The binder, a nanobody, covers a surface of strands and loops on a DUF736 domain-containing protein from Hyphomicrobiales. The strands offer aromatic and aliphatic side chains among charged ones, while the loops are rich in acidic and basic residues.

Target sequence: MASTLATLSRTENGFRGTLSTLTIKAPIAVLENRTKKDGSDEPDFRVIATKNGFEVGAAWTRTTKTSGKEYISVSLTAPEFGKIFANIAQAPGGKEDEYVMIWNPGEN

Starting nanobody: QVQLQESGGGLVQAGGSLRLSCTTSGFTSSSYAISWFRQAPGEEREFVGEIRLIFDHKRYADSVKGRFTISRDNAKNTFYLQMNSLKTEDTAVYYCARRRGFSRSTSEEDYDPWGQGTQVTVSS

In silico complex, binder last:
């Protein structure tokens, strides 16, 4: 049902990990947008392929309407796969520094 | 126009409890943490604890761990510092401050805005 696209570790400026799909294995950084102004609709994070600097996506902190819980919504775009949407969530197992990027294709 | 305001300070006997409030206004994003700091006379500001809104992650300085708890009330745009088992060495001006992003740095320059502070005095 849902697929893990990346396992992520928290860094000083965001997250780091490896984007893994059927045909892709690429180190990425999810970097906070430190110049974002209050009230702006700019992304809270940018997603960068670290080997060549390609900006593969962006992310926003969102709040669910029904529960009021916060999550990170991710948009990834590259010629290899077009455009996909995912979320960053805390990894199962209770470690506070571990996160996952989850793709849920049935809800697009 | 992001603003923070502390309240709830006062005089309390050692062993007692006190709850501080940090009321927020003008916040349009949940990509931040609210941290509590304290400063005793003649000392530098000391990190007390924080709550990161996304994932509701909390952490505390070793000197207060187990005695202080941070919580929030989104309906009132308010964060709380519940202080239990207070000691005379907890006497200080307490500040709340916002840190944007995921950094765990506690450098004062990374916080904007700061509240004005509220005095907590613990008597023996």
């Amino acid at each position: 049902m849902a697929s893990t696209l990346a396992t992520l570790s928290r860094t000083e400026n965001g997250f780091r990990g490896t984007l893994s799909t059927l045909t892709i294995k690429a180190p990425i950084a999810v970097l906070e947008n430190r110049t974002k102004k209050d009230g702006s609709d700019e992304p809270d994070f940018r997603v960068i392929a670290t080997k060549n600097g390609f900006e593969v996506g962006a992310a926003w902190t969102r709040t669910t309407k029904t529960s009021g819980k916060e999550y990170i919504s991710v948009s990834l775009t590259a010629p290899e796969f077009g455009k996909i949407f995912a979320n960053i969530a805390q990894a199962p197992g209770g470690k506070e520094d571990e996160y996952v990027m989850i793709w849920n294709p049935g809800e697009n | 126009q992001v603003q923070l305001q502390e309240s709830g300070g006062g005089l309390v006997q050692a062993g007692g409890s006190l709850r501080l409030s940090c009321t927020t206004s003008g916040f349009t994003s949940s990509s931040y943490a609210i941290s509590w700091f304290r400063q005793a006379p003649g000392e530098e500001r000391e990190f007390v604890g924080e709550i990161r809104l996304i994932f509701d992650h909390k952490r505390y300085a070793d000197s207060v761990k187990g005695r202080f708890t941070i919580s929030r009330d989104n309906a009132k745009n308010t964060f709380y510092l519940q202080m239990n088992s207070l000691k005379t060495e907890d006497t200080a001006v307490y500040y709340c401050a916002r840190r944007r992003g995921f950094s765990r740095s506690t450098s004062e320059e990374d916080y904007d805005p700061w509240g004005q502070g509220t005095q907590v005095t613990v008597s023996s």

Numbering runs sequentially along each chain, with no antibody scheme. All structures and binding effects here are predictions, not measurements, and may be mistaken.

At the start, binder F102 in CDR3, the third complementarity-determining loop, rests against target R10, F15, F45 and I72. In CDR2, binder I54 and F55 cover a patch that includes target T61, I72, I88 and Y99. Binder R98 and R100 form salt bridges with target D38, as does framework R72 with target E70. Each round makes changes to the current lead, the best design so far, and is judged against it.

## Round 1: S29H/F102Y

With S29H/F102Y, predicted binding is weaker. In the current lead, CDR1 residue S29 only grazes target D44, while F102 sits against target F15, F45 and I72. Tyrosine adds a hydroxyl that may be hard to satisfy among those nonpolar groups, but the variant has no reliable modelled pose, and either change could be responsible.

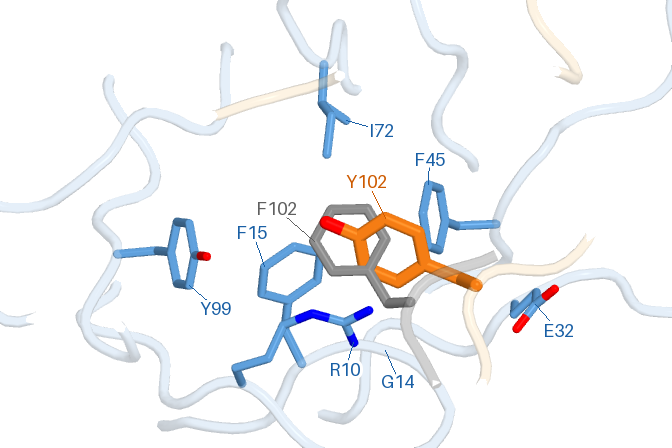
F102Y near target R10, F15, F45 and I72, with the old side chain gray, the new one orange and target residues blue. Here and below, any dashes link polar atoms that lie close in one sampled model; a bond that most other predictions lack is treated as absent in the text.

## Round 2: F102L/R104L

The CDR3 pair F102L/R104L is inferior by the score. Leucine keeps position 102 hydrophobic but gives up the broad ring that meets target F15 and F45. Replacing binder R104 removes both a like charge near target R10 and salt bridges to target E96 and D97. The variant cannot be placed with confidence, so the balance of these effects is unclear.

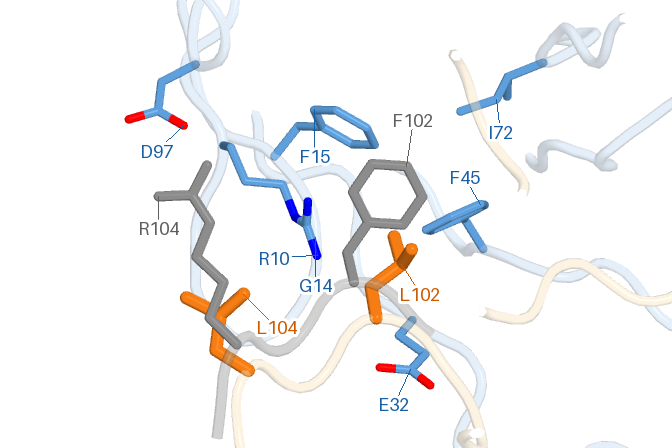
F102L and R104L with target R10, F15, F45 and D97.

## Round 3: L53Y/S103D

L53Y/S103D is predicted to destabilize the complex. Binder L53 in CDR2 hardly reaches target E70, whereas S103 lies against target E12 and shares a backbone hydrogen bond with it. An aspartate there could repel that glutamate, though no dependable structure confirms it. The starting design remains the current lead.

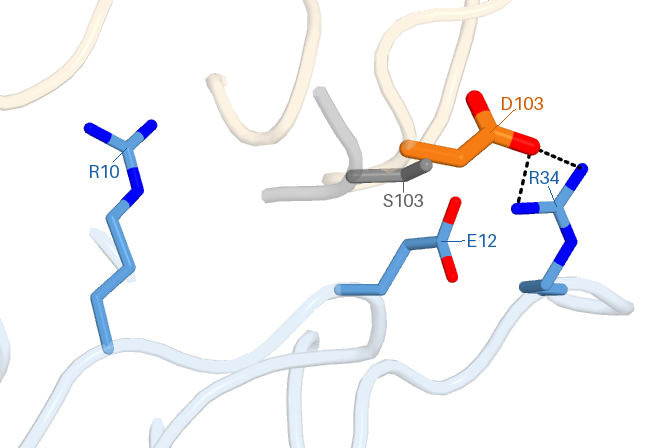
S103D beside target R10, E12 and R34.

## Round 4: G101Y/S103Q

For G101Y/S103Q, the predicted effect is positive, and both CDR3 changes enter the current lead. Where glycine scarcely met target E32, Y101 packs against target E32 and R34. Binder Q103 hydrogen-bonds to target E12 and R34, and through its backbone to E32.

A tyrosine ring can lie along the carbon stems of charged residues, and a neutral amide can partner either charge, so both changes may contribute. CDR1 also gains hydrogen bonds to target K36, D38 and T61.

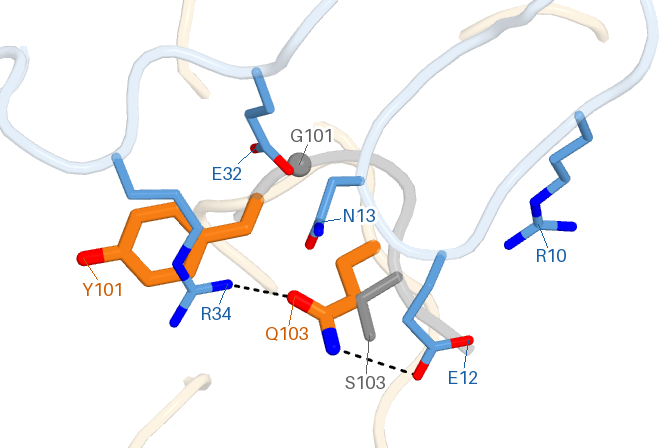
G101Y and S103Q with target E12, E32 and R34.

## Round 5: L53F/R98E

Predicted binding is much weaker after L53F/R98E, and the binder's position becomes uncertain. Binder L53 had only a marginal contact with target E70, but R98 in CDR3 formed a salt bridge with target D38. Turning that attraction into repulsion is the likelier cause, although the larger ring at 53 is not tested separately.

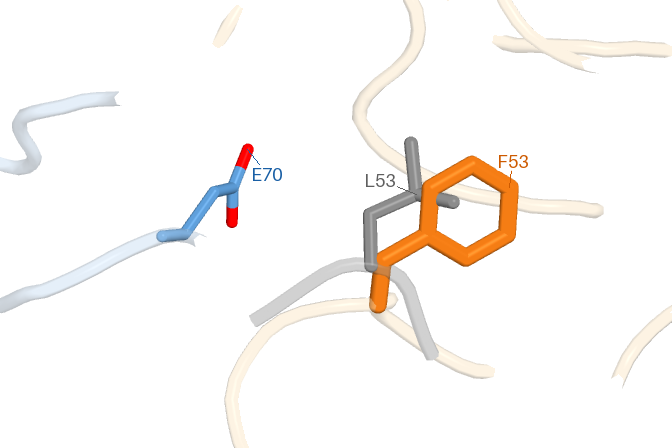
L53F next to target E70.

## Round 6: F55L/R98N

F55L/R98N is far inferior by the score. Binder F55 began against target I72, I88, A89 and Y99, a patch that leucine would probably cover less fully. Asparagine at 98 is short and neutral, so it cannot keep the salt bridge to target D38. No convincing pose emerges, and both losses may matter.

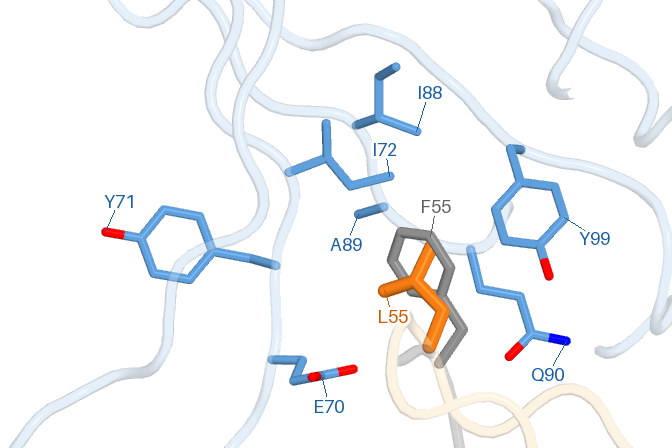
F55L among target I72, I88, A89 and Y99.

## Round 7: S29F/F102V

S29F/F102V has a strongly negative predicted effect. In the current lead, binder S29 hydrogen-bonds to target K36, which a phenylalanine side chain cannot do. Binder F102 spans target R10, G14, F15 and F45, likely too wide a surface for valine. These inferences rest on the old contacts, since the new arrangement is unresolved.

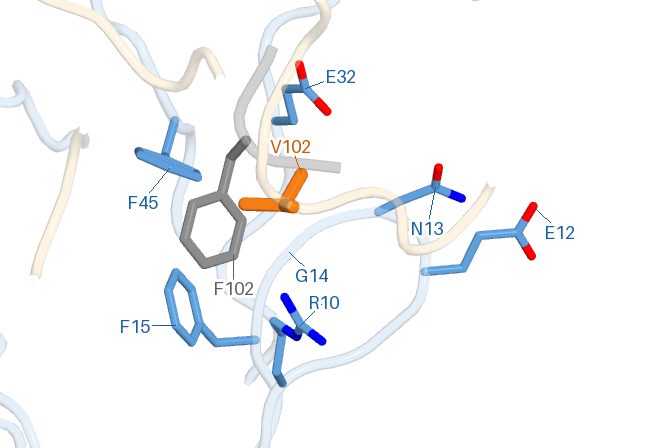
F102V with target R10, G14, F15 and F45.

## Round 8: S29N/Y101W

S29N/Y101W is predicted to destabilize the complex greatly. Both changes preserve broad chemical character while adding bulk, one at the hydrogen bond to target K36 and the other against target E32 and R34. Space may be tight at either site, but there is no trustworthy pose to show which.

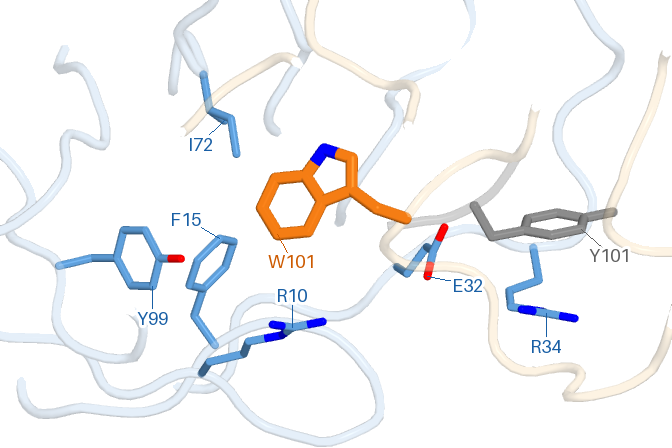
Y101W, overlaid on the earlier design's pose, with target R10, F15, E32 and R34.

## Round 9: R104L/D110N

R104L/D110N is superior by the score, and this CDR3 pair is carried forward. Binder R104 held a positive charge near target R10; leucine packs against that arginine instead, plausibly relieving repulsion. At binder position 110, a salt bridge to target R34 becomes a hydrogen bond. Binder F102 also gains packing against target E32, while R52 loses a hydrogen bond to target Y99.

R104L also appeared in round 2, which casts suspicion on F102L there, though the surrounding sequence has since changed.

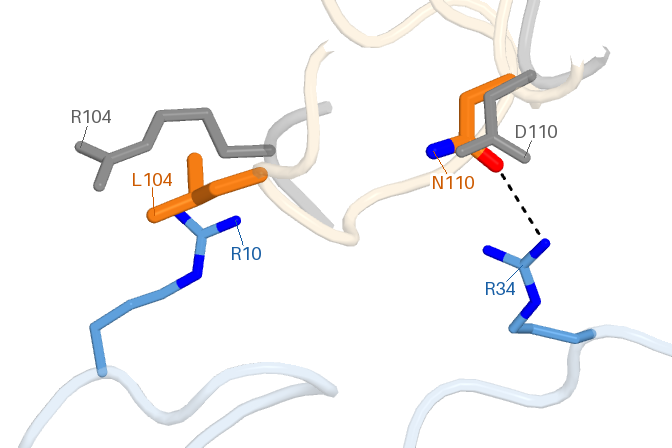
R104L and D110N with target R10 and R34.

## Round 10: H57F/Y101R

With H57F/Y101R, predicted binding is far weaker, and no clear binding mode is found. Binder H57 in CDR2 lay against target E96, an acidic neighbour that may prefer a polar ring. Arginine at 101 could attract target E32, but it removes the aromatic packing and brings positive charge toward target R34.

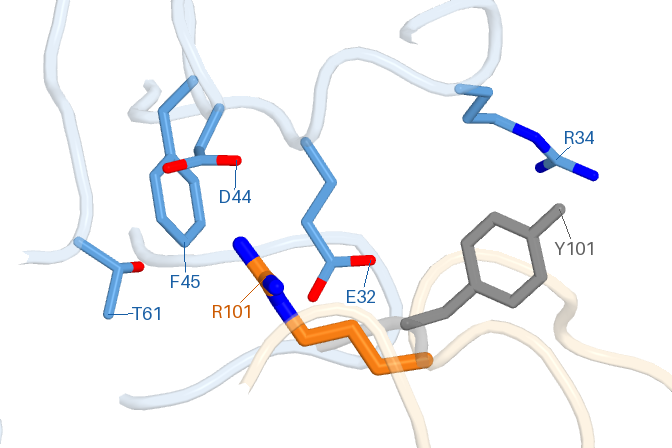
Y101R near target E32, R34, D44 and F45.

## Round 11: I54Y/Y101K

The predicted effect of I54Y/Y101K is strongly negative. Binder I54 fitted against target T61, E70 and I72, where tyrosine may be too large. Lysine again replaces the ring beside target E32 and R34 with a flexible cation. The variant's placement is unreliable, so neither explanation can be singled out.

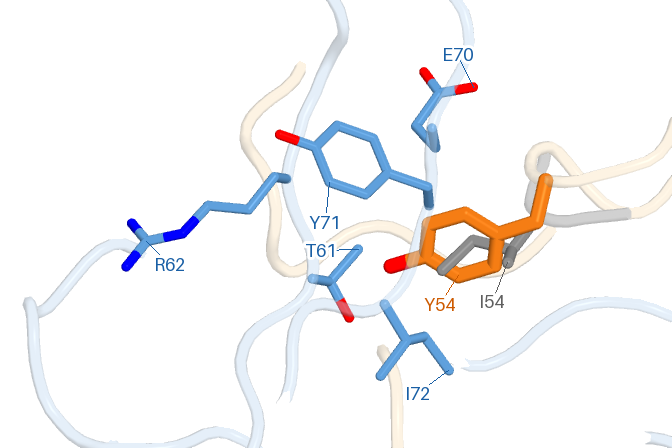
I54Y, overlaid on the earlier design's pose, with target T61, E70 and I72.

## Round 12: T28H/Q103S

T28H/Q103S is predicted to stabilize the complex and becomes the current lead. In CDR1, T28 hydrogen-bonded to target D38 and touched G39; H28 packs against D38. Restoring serine at binder position 103 keeps a hydrogen bond to target E12 but gives up those to R34 and E32.

These local contacts do not readily explain the gain. It may come from CDR1 settling differently, as binder S29 leaves target K36 for backbone-mediated hydrogen bonds with T61 and packing against R62.

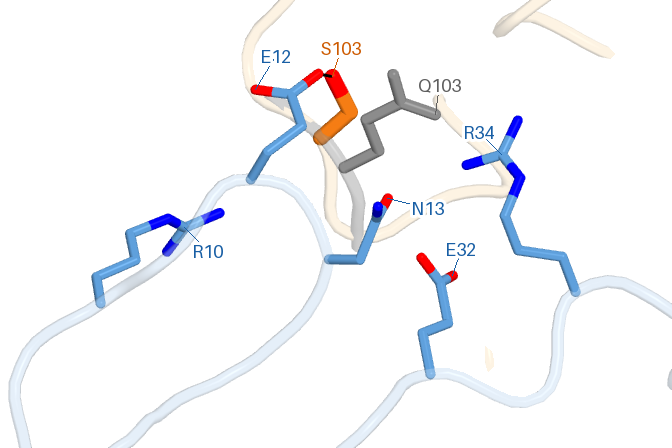
Q103S beside target E12, E32 and R34.

## Round 13: H57Y/S103Q

H57Y/S103Q is inferior by the score. Binder Y57 still touches target E96 but lacks histidine's hydrogen bond to it. Binder Q103 recovers its bonds to target R34 and E32, while R100 loses its salt bridge to target D38. The losses may outweigh the gains: extra hydrogen bonds at one position need not improve the whole interface.

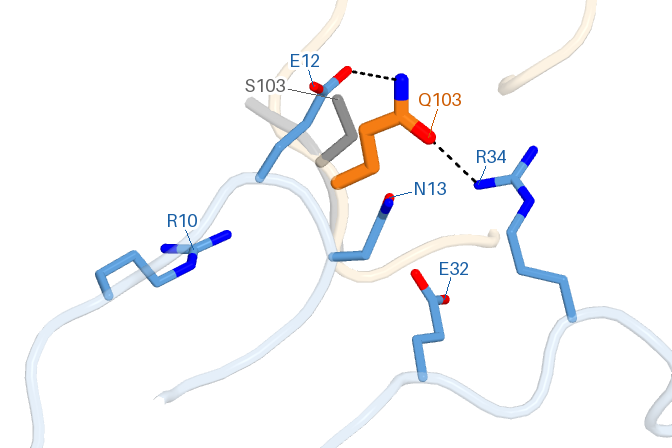
S103Q with target E12, E32 and R34.

## Round 14: A33G/R99H

Predicted binding is stronger with A33G/R99H, and both changes are kept. Position 33 in CDR1 makes no persistent target contact before or after. In CDR3, R99 stood near the like-charged target R10, whereas H99 has no steady partner.

As in round 9, removing positive charge near target R10 accompanies a gain, although glycine could also help by letting the loop adjust. Binder Y32 gains a hydrogen bond to target D44, and binder L104 pairs its backbone with that of target E12.

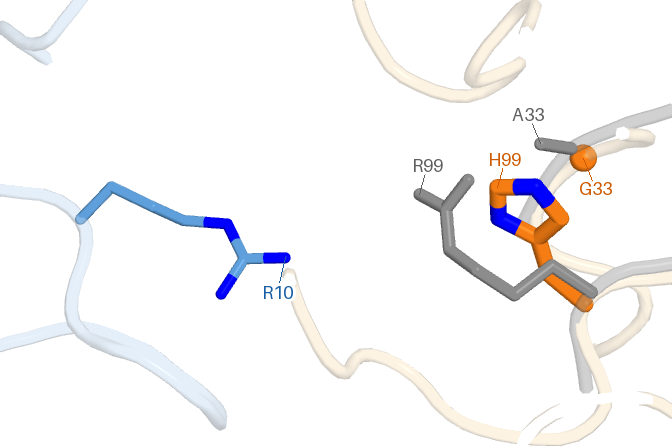
A33G and R99H with target R10.

## Round 15: R100T/Y101R

R100T/Y101R has a negative predicted effect. Binder R100 made a hydrogen bond to the backbone of target K36 and a salt bridge to D38; the shorter threonine holds neither. Binder R101 retains packing against target E32 but loses R34. Both changes thin out the CDR3 contacts with this target loop, which probably accounts for the decline.

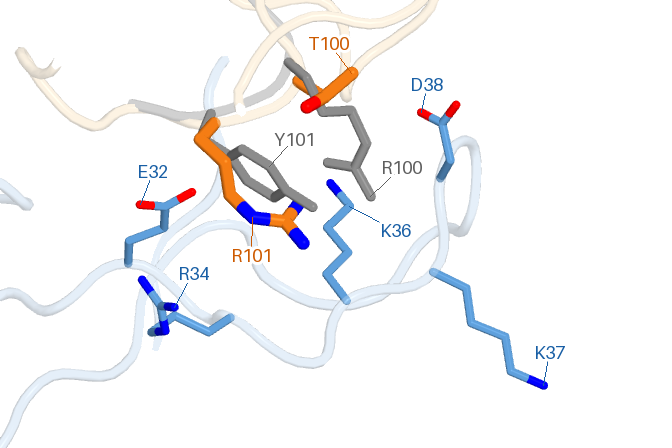
R100T and Y101R with target E32, R34, K36 and D38.

## Round 16: I54V/S105R

I54V/S105R leaves predicted binding about the same, so the current lead stays. Binder V54 keeps target I72 and exchanges T61 for E70 and Y71. In CDR3, R105 forms a salt bridge with target E12 in place of a backbone hydrogen bond, while binder S103 loses its own bond to E12. These trades may simply cancel.

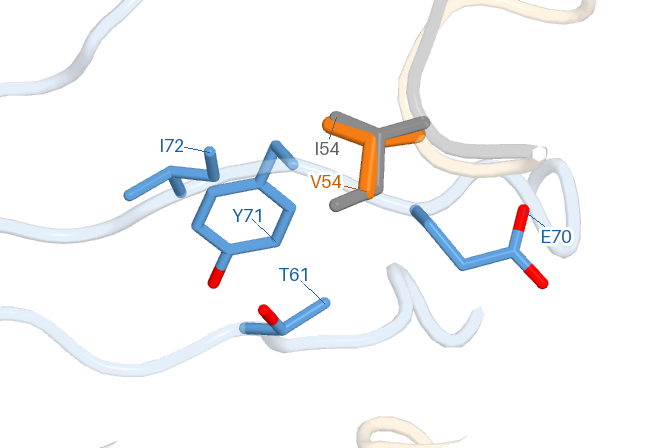
I54V among target T61, E70, Y71 and I72.

## Round 17: S29D/F55V

S29D/F55V is predicted to destabilize the complex severely. Binder S29 sat closely against target T61 and R62, where burying a charge could be costly. Valine at 55 is unlikely to span target F15, I88, A89 and Y99 as phenylalanine did. With no well-defined pose, both remain plausible causes.

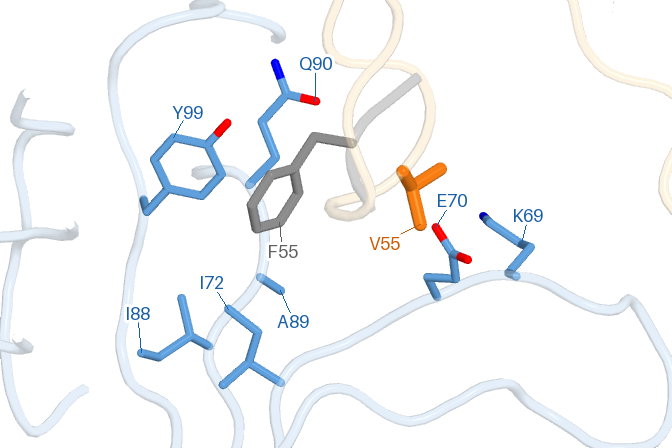
F55V with target I72, I88, A89 and Y99.

## Round 18: R98L/N110D

By the score, R98L/N110D is far inferior. Binder L98 loses the salt bridge to target D38, while D110 regains one to target R34. CDR1 shifts too, with binder S29 moving from target T61 to D38 and G39. Salt bridges appear not to be interchangeable here, and the one from R98 may help hold the neighbouring loops in register.

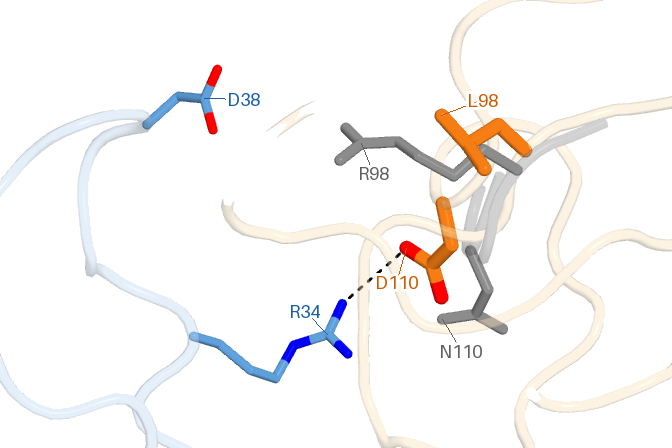
R98L and N110D with target R34 and D38.

## The resulting design

The best design overall comes from round 14 and is far superior to the start by the score, with a confidently predicted interface. It carries T28H/A33G/R99H/G101Y/R104L/D110N, and position 103 is back to serine.

Final nanobody: QVQLQESGGGLVQAGGSLRLSCTTSGFHSSSYGISWFRQAPGEEREFVGEIRLIFDHKRYADSVKGRFTISRDNAKNTFYLQMNSLKTEDTAVYYCARHRYFSLSTSEENYDPWGQGTQVTVSS

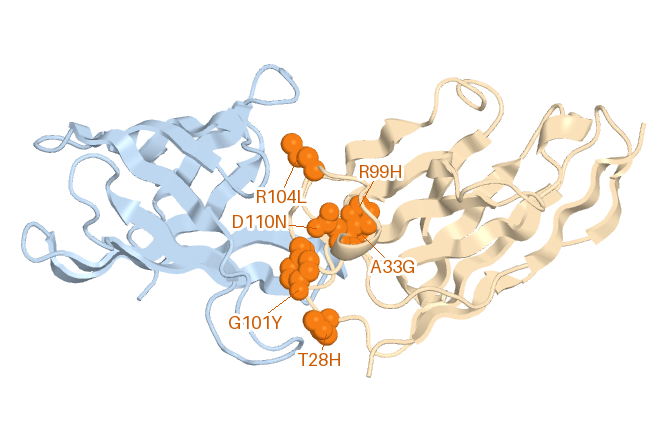
The whole final complex, with the target pale blue, the binder pale orange and side chains that differ from the start as orange spheres.

## What this target wants

Changes always came in pairs, so preferences at single positions are inferences. The predictions favor phenylalanine at binder 55, against target F15, I88, A89 and Y99, and at binder 102, against target R10, F15 and F45. They also favor tyrosine at binder 101, across target E32 and R34, and a branched aliphatic residue at binder 54, beside target I72.

Around this core, they favor arginines at binder 98 and 100 facing target D38; every variant lacking R98 fares far worse. Near target R10, largely uncharged residues such as binder H99 and L104 are preferred to arginine. Polar residues complete the modelled interface: binder H28 at target D38, S29 at target T61, H57 at target Q90 and E96, S103 at target E12, and N110 at target R34.

On the binder, the predictions argue against shrinking F55 or F102, replacing Y101 with a cation or a larger ring, enlarging S29, removing the arginines that face target D38, and placing acidic side chains beside target E12 or D38.